# Substitutions in a minibinder against a Thermoactinomycetaceae recombinase-type protein

The target is a resolvase/invertase-type recombinase catalytic domain-containing protein from Thermoactinomycetaceae, possibly represented here by a single domain.

Target sequence: MRLFSEMNREELRREIERLEEEMRRARRNGFVSELEILRQRINLAKSYLTDPNQIRPGAKYEVEGSDKPFFVEYLRGVMAWGHWEGDAEPVALPIGILKPLGPED

Starting minibinder sequence: VDIEALREALQREIDEIPDESDRELLEEILAPLMDVLREGDSMSDVAGVLRGMAESPSVLKLVKTLADVLVEQGEPESDIELFRRILRAN

This is the structural model for those sequences.
């Protein structure tokens, strides 16, 4: 087994496509626990394609699959440490699921 | 903490998991955990990674193994409690 960190960008994109295909099959077949495992694997894989310089400490981000924003305190490797809005407990999220907030109205 | 002994214990737990997809996820989690430990960061930072991924039951097995190793190594109760709280919450 090769780790995502050992893949070049083309290999990693192919692996993400493969995992997304597996997730579609698991969804059609109702394999709920496999969906969560595949989701997390995809999230980590996407993080190795994400430029960490696009994630700024002290900023707030939208999170793929969540309706709560995430406040980033610092990064290390492919993970961002911070906390969910309204929650003081620190957690780390893979940076590949952090999205810029749209313009605020 | 003896980081290599910890890594070996976590790897043994991963190797015993029967589902290949689950093993591959845990292998990918192990890498950032080791990065945190090798950089000398706190056990609170290690707990943050595991807390963020505790939806997987297999992640909880790693949390338990990590807590057990910390007990064996005589680490402070405050560090061990970080991981026991994750287990209780899930």
């Amino acid at each position: 087994m090769r780790l995502f960190s050992e893949m070049n960008r083309e290999e990693l994109r192919r692996e993400i496509e493969r995992l997304e295909e597996e997730m579609r099959r698991a969804r059609r077949n109702g394999f709920v626990s496999e969906l969560e495992i595949l989701r997390q694997r995809i999230n980590l894989a996407k993080s190795y394609l994400t430029d960490p310089n696009q994630i700024r400490p002290g900023a707030k981000y939208e999170v793929e699959g969540s309706d709560k924003p995430f406040f980033v305190e610092y990064l290390r490797g492919v993970m961002a440490w911070g906390h969910w809005e309204g929650d003081a407990e620190p957690v780390a999220l893979p940076i590949g699921i952090l999205k810029p907030l749209g313009p605020e109205d | 903490v003896d980081i290599e002994a910890l890594r070996e214990a976590l790897q043994r737990e991963i190797d015993e998991i029967p589902d290949e997809s689950d093993r591959e996820l845990l292998e990918e989690i192990l890498a950032p955990l080791m990065d945190v430990l090798r950089e000398g960061d706190s056990m609170s930072d290690v707990a943050g990674v595991l807390r963020g991924m505790a939806e997987s039951p297999s992640v909880l097995k790693l949390v338990k193994t990590l807590a057990d190793v910390l007990v064996e190594q005589g680490e402070p109760e405050s560090d061990i409690e970080l991981f026991r709280r994750i287990l209780r919450a899930n």

All structures and binding outcomes described here are computed predictions, and experiments might show otherwise.

Trial 1. The substitution M53V is predicted to bind worse than the starting design. Met53, in the binder's third helix, rests against the target's Leu44, whereas valine loses that contact and only grazes the target's Gln40. The short, branched side chain probably cannot reach the hydrophobic surface that methionine covers. The starting design is kept.

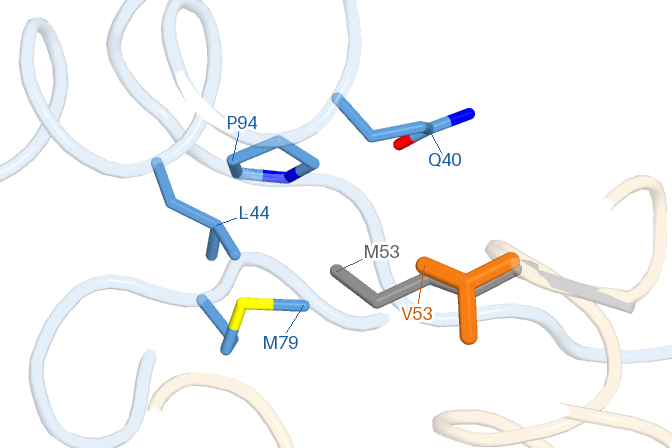
M53V near the target's Gln40, Leu44 and Met79, with the old side chain in gray, the new one in orange and target residues in blue. Dashes in these pictures mark polar contacts in a single prediction; the text goes by what most predictions agree on, which may be fewer bonds.

Trial 2. D22P+L25E, in the binder's second helix, is predicted to destabilize the complex. Position 22 still meets the target's Ile37, and position 25 still lies against its Ile37, Gln40 and Arg41. Farther away, the binder's Asp45 gains a salt bridge to the target's Arg76, but the target's Trp81 loses its contact with binder Val36 and its hydrogen bond to the Asp45 backbone. Partial burial of glutamate or a proline in the helix could be responsible, and neither is retained.

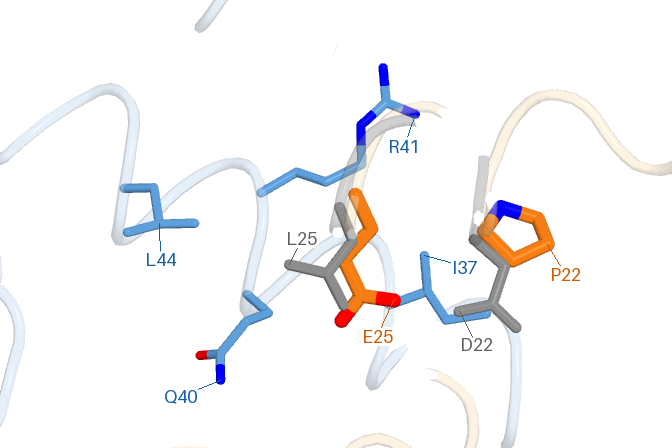
D22P+L25E beside the target's Ile37, Gln40, Arg41 and Leu44.

Trial 3. With L25Y alone, the design is predicted to bind much worse. Leucine fits against the target's Ile37, Gln40 and Arg41, but the tyrosine variant cannot be placed reliably on the target, so its contacts are unknown. A plausible inference is that the site has too little room for a rigid ring with a polar tip. Leucine stays.

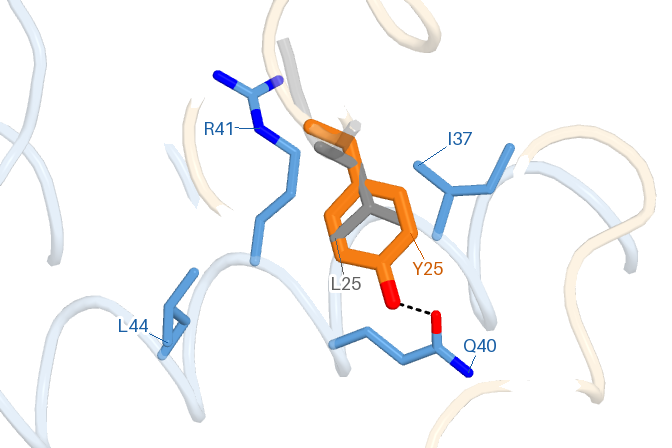
L25Y with the target's Ile37, Gln40, Arg41 and Leu44.

Trial 4. The pair E24Y+D45Q is predicted to be neutral. Tyrosine gives up the salt bridge to the target's Arg41 but remains against that residue and Met1. Glutamine keeps the hydrogen bond to the target's Tyr74 and the contact with its Trp81, although the backbone hydrogen bond to Trp81 disappears. Neither negative charge seems essential in this setting, though opposing effects could be cancelling. The pair is not adopted.

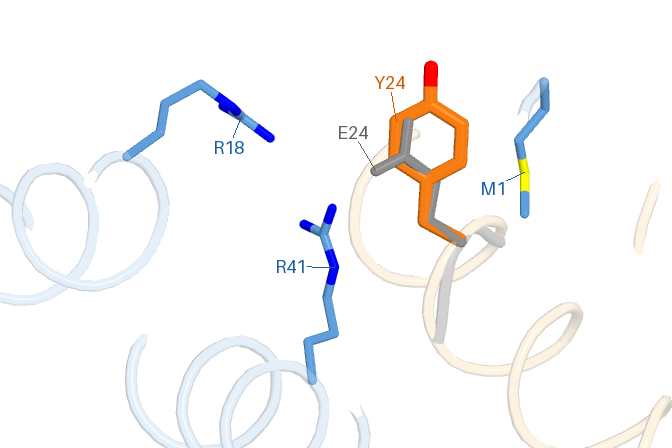
E24Y near the target's Met1, Arg18 and Arg41.

Trial 5. E24Y+E28V+M53T is predicted to be strongly deleterious, and the starting design stands. The variant has no dependable bound arrangement. Originally, the binder's Glu28 lies against the target's Leu3 and Phe4 and hydrogen-bonds to the Phe4 backbone, which a valine side chain cannot do. Threonine at 53 also resembles the short valine of trial 1. Since E24Y is tolerated in trial 4, suspicion falls on these two substitutions, though their effects cannot be separated.

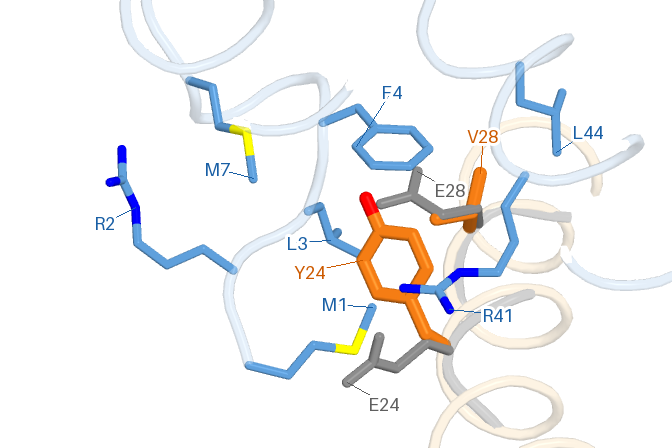
E24Y+E28V, with the variant laid onto the earlier design's pose, near the target's Met1, Leu3, Phe4 and Arg41.

Trial 6. D41G, in the loop between the binder's second and third helices, is predicted to stabilize the complex. Aspartate forms a salt bridge with the target's Arg76, which glycine scarcely reaches, while the binder's Val49 gains a contact with the target's Ala92. Losing a salt bridge does not explain an improvement, but glycine permits backbone angles that may let the third helix settle more favorably. This variant becomes the best design so far.

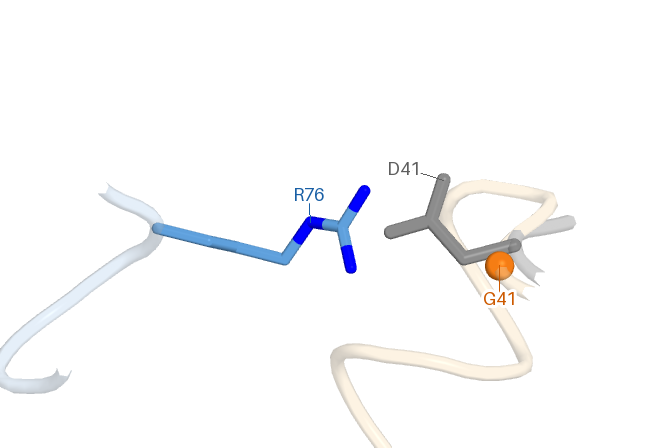
D41G beside the target's Arg76.

Trial 7. Adding D19P+S56K gives a design predicted to bind much worse than the best design so far. Both positions lie in binder loops. Proline removes a negative charge near the target's Glu34 and makes no lasting contact. Lysine reaches the target's Ile37, where serine only brushes Gln40, and the salt bridge between binder Glu39 and target Arg76 is lost. A constrained loop or a charge beside a hydrophobic residue may be the cost. Both substitutions are dropped.

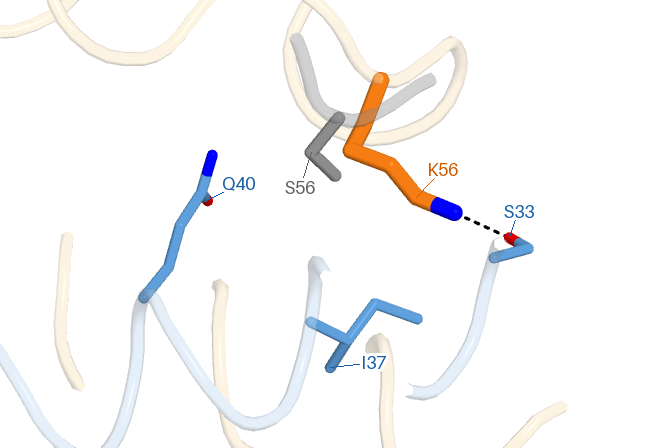
S56K near the target's Ser33, Ile37 and Gln40.

Trial 8. On its own, S56R is predicted to be deleterious. Like lysine, arginine trades serine's faint contact with the target's Gln40 for a place against Ile37. Meanwhile, the binder's Glu39 loses its contact and salt bridge with the target's Arg76, and binder Met53 leaves target Leu44. A long, positive side chain here appears to disturb the seating of other parts of the binder, so serine is kept.

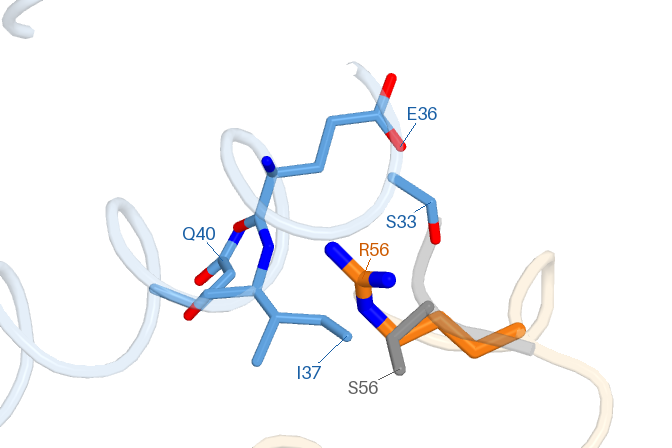
S56R near the target's Ser33, Glu36, Ile37 and Gln40.

Trial 9. E28W, in the second helix, is predicted to destabilize the complex severely. Glutamate lies along the target's Leu3 and Phe4 and bonds to the Phe4 backbone, whereas the tryptophan variant finds no convincing position on the target. The indole ring is far bulkier and cannot accept a hydrogen bond as a carboxylate does, and either difference could matter. The substitution is discarded.

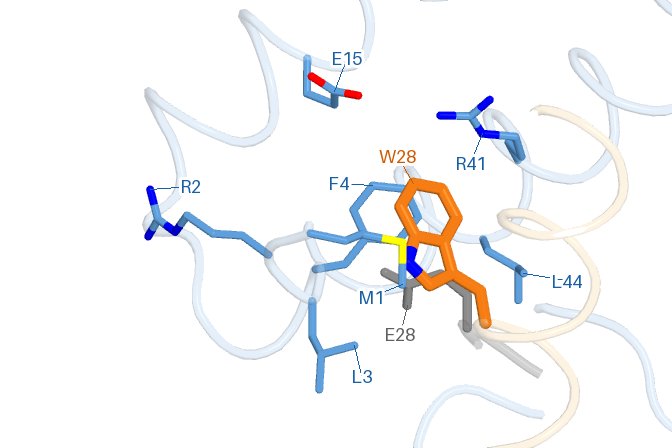
E28W among the target's Leu3, Phe4, Arg41 and Leu44.

Trial 10. The combination E55S+L66V is predicted to bind better. The binder's Glu55, in a loop, holds a negative charge close to the target's Glu36. Serine removes that repulsion and hydrogen-bonds to both Glu36 and Gln40 of the target. Position 66, in the fourth helix, has no persistent target contact before or after. Serine therefore offers the likelier explanation, although an effect of valine on the fold cannot be excluded. Both join D41G in the best design so far.

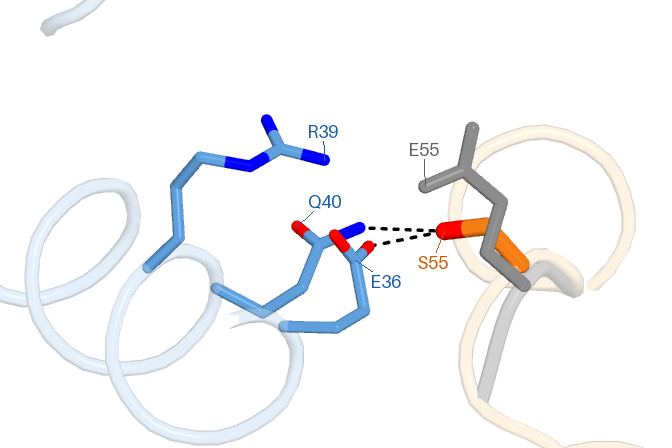
E55S beside the target's Glu36, Arg39 and Gln40.

Trial 11. L25F+A31S+D45N is predicted to be strongly deleterious. Phenylalanine meets the same target residues as leucine, and serine loses alanine's marginal contact with the target's Leu3. Asparagine still engages the target's Tyr74 and Trp81, but lacks the backbone hydrogen bond to Trp81 and the salt bridge that aspartate now makes with Arg76. Binder Met53 also parts from target Leu44. Crowding at position 25 would agree with trial 3, but the losses at 45 may contribute. None is carried forward.

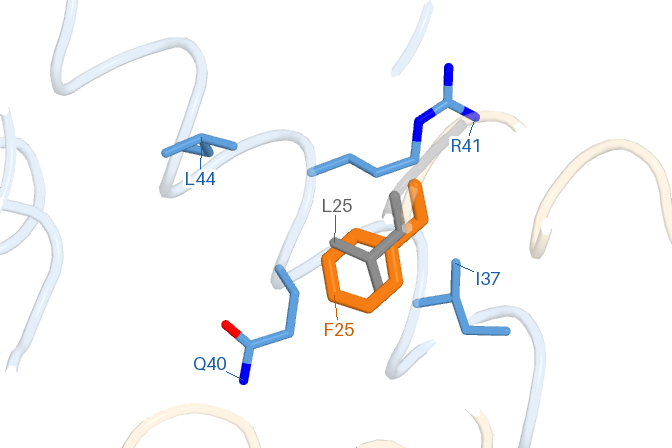
L25F with the target's Ile37, Gln40, Arg41 and Leu44.

Trial 12. With E24V+E28A, the design is predicted to bind much worse. Valine stays against the target's Met1 and Arg41 without the salt bridge. Alanine still touches the target's Phe4 but loses both Leu3 and the hydrogen bond to the Phe4 backbone. Because the same salt bridge is lost without net harm in trial 4, shortening residue 28 is the more likely cause, though valine's low helix propensity may add to it. Both glutamates remain.

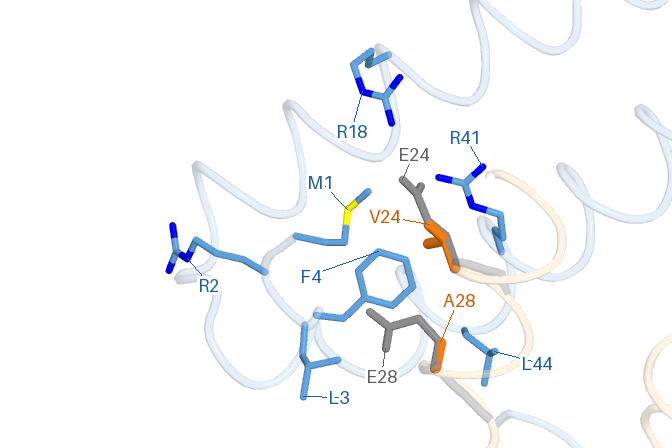
E24V+E28A near the target's Met1, Leu3, Phe4 and Arg41.

Trial 13. The substitution L25I is predicted to destabilize the complex greatly. No trustworthy bound structure emerges to compare with leucine's fit against the target's Ile37, Gln40 and Arg41. Isoleucine matches leucine in size and is similarly hydrophobic, but it branches closer to the backbone. The position therefore seems to require a particular shape as well as a nonpolar surface, and leucine is again retained.

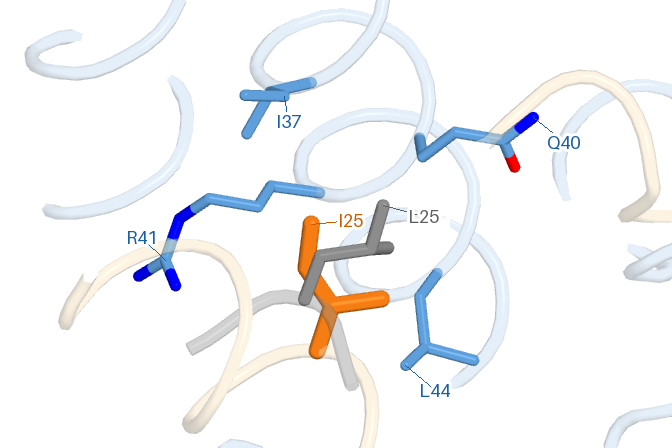
L25I beside the target's Ile37, Gln40, Arg41 and Leu44.

Trial 14. P32I+G48A+M53F is predicted to be beneficial. Proline, in the second helix, has no stable target contact, whereas isoleucine reaches the target's Leu44 and Met79. Alanine preserves the backbone-to-backbone hydrogen bond with the target's Ala92 and adds contacts with its Pro90 and Val91. Phenylalanine keeps methionine's target partners, Gln40 and Leu44, and adds Met79. Elsewhere, binder Glu28 gains target Leu44, while binder Arg51 loses target Val91. Broader hydrophobic contact probably helps, as may the removal of proline and glycine from helices. All three enter the best design so far.

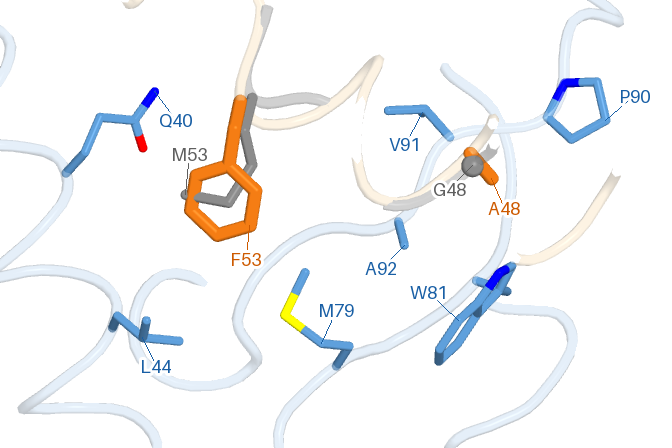
G48A+M53F with the target's Gln40, Leu44, Met79, Pro90, Val91 and Ala92.

Trial 15. The reversion F53M is predicted to leave binding about the same. Methionine touches the target's Leu44 but not Gln40 or Met79. The binder's Glu28 and Ile32 also lose Leu44, while its Arg51 regains the target's Val91. The aromatic ring thus appears dispensable, which suggests that the gain in trial 14 comes mainly from P32I, G48A or both. Phenylalanine stays in place.

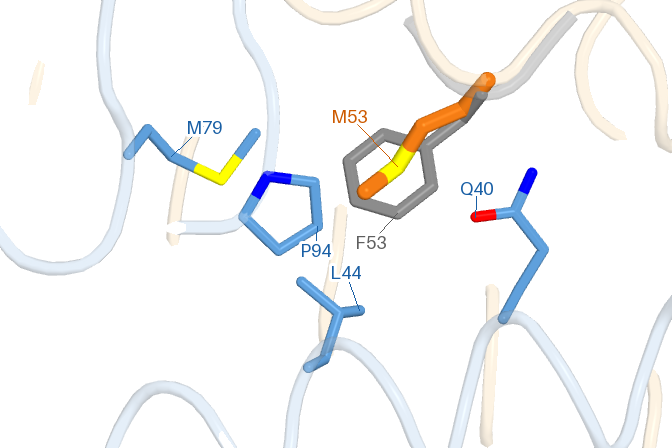
F53M near the target's Gln40, Leu44, Met79 and Pro94.

Trial 16. I32L is predicted to be neutral. Leucine covers the target's Leu44 and Met79 just as isoleucine does, and the binder's Arg51 again picks up the target's Val91. In contrast to position 25, this site accepts either isomer, so hydrophobic bulk probably matters more here than the point of branching. The best design so far keeps isoleucine.

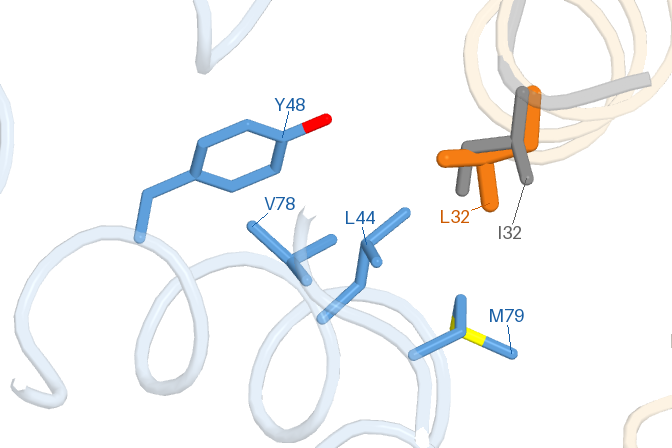
I32L among the target's Leu44, Tyr48, Val78 and Met79.

Trial 17. S21Q+A31D, in the second helix, is predicted neither to stabilize nor to destabilize the complex appreciably. Glutamine maintains serine's hydrogen bond to the target's Arg41. Aspartate sits more fully against the target's Leu3 than alanine does and hydrogen-bonds to its Ser5. These additions bring no evident benefit, perhaps because polar groups must shed water to make them. The pair is not taken up.

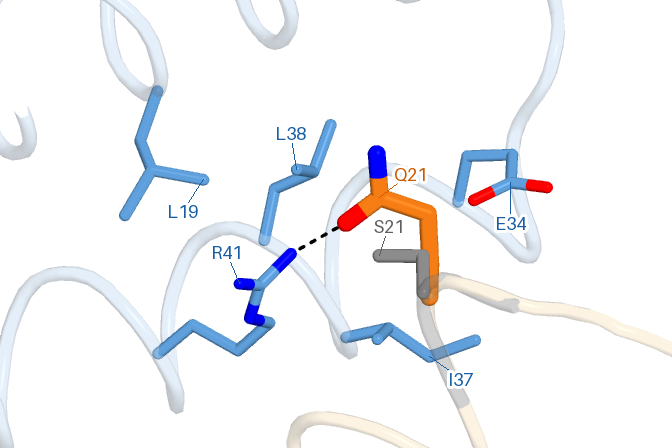
S21Q near the target's Glu34, Ile37, Leu38 and Arg41.

The best design overall is that of trial 14, which carries P32I+D41G+G48A+M53F+E55S+L66V. It is predicted to bind much better than the starting design, and its interface is modelled with confidence.

Final minibinder sequence: VDIEALREALQREIDEIPDESDRELLEEILAILMDVLREGGSMSDVAAVLRGFASSPSVLKLVKTVADVLVEQGEPESDIELFRRILRAN

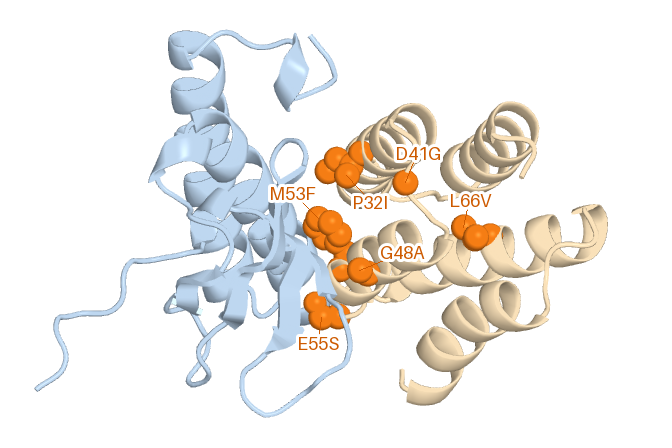
The whole final complex, with the target in pale blue, the binder in pale orange and side chains that differ from the start as orange spheres.

The predictions favor a binder that meets this target mainly through its second and third helices. Binder positions 25 and 28 appear the most demanding. Leucine is preferred at 25, against the target's Ile37, Gln40 and Arg41, and glutamate at 28, where it lies along the target's Leu3 and Phe4 and bonds to the backbone. The target's Leu44 and Met79 are best served by sizeable hydrophobic side chains, namely isoleucine or leucine at binder position 32 and phenylalanine or methionine at 53.

Around this core, the favored design has alanine at 48 beside the target's Pro90 and Val91, and aspartate at 45 facing its Tyr74, Arg76 and Trp81, although glutamine at 45 is tolerated in one pairing. Small residues suit several loop positions, with glycine at 41 and serine at 55 and 56. The predictions argue against aromatic or beta-branched residues at 25, tryptophan and probably short side chains at 28, short branched residues at 53 and long positive ones at 56. A negative charge at 55, next to the target's Glu36, is probably also best avoided.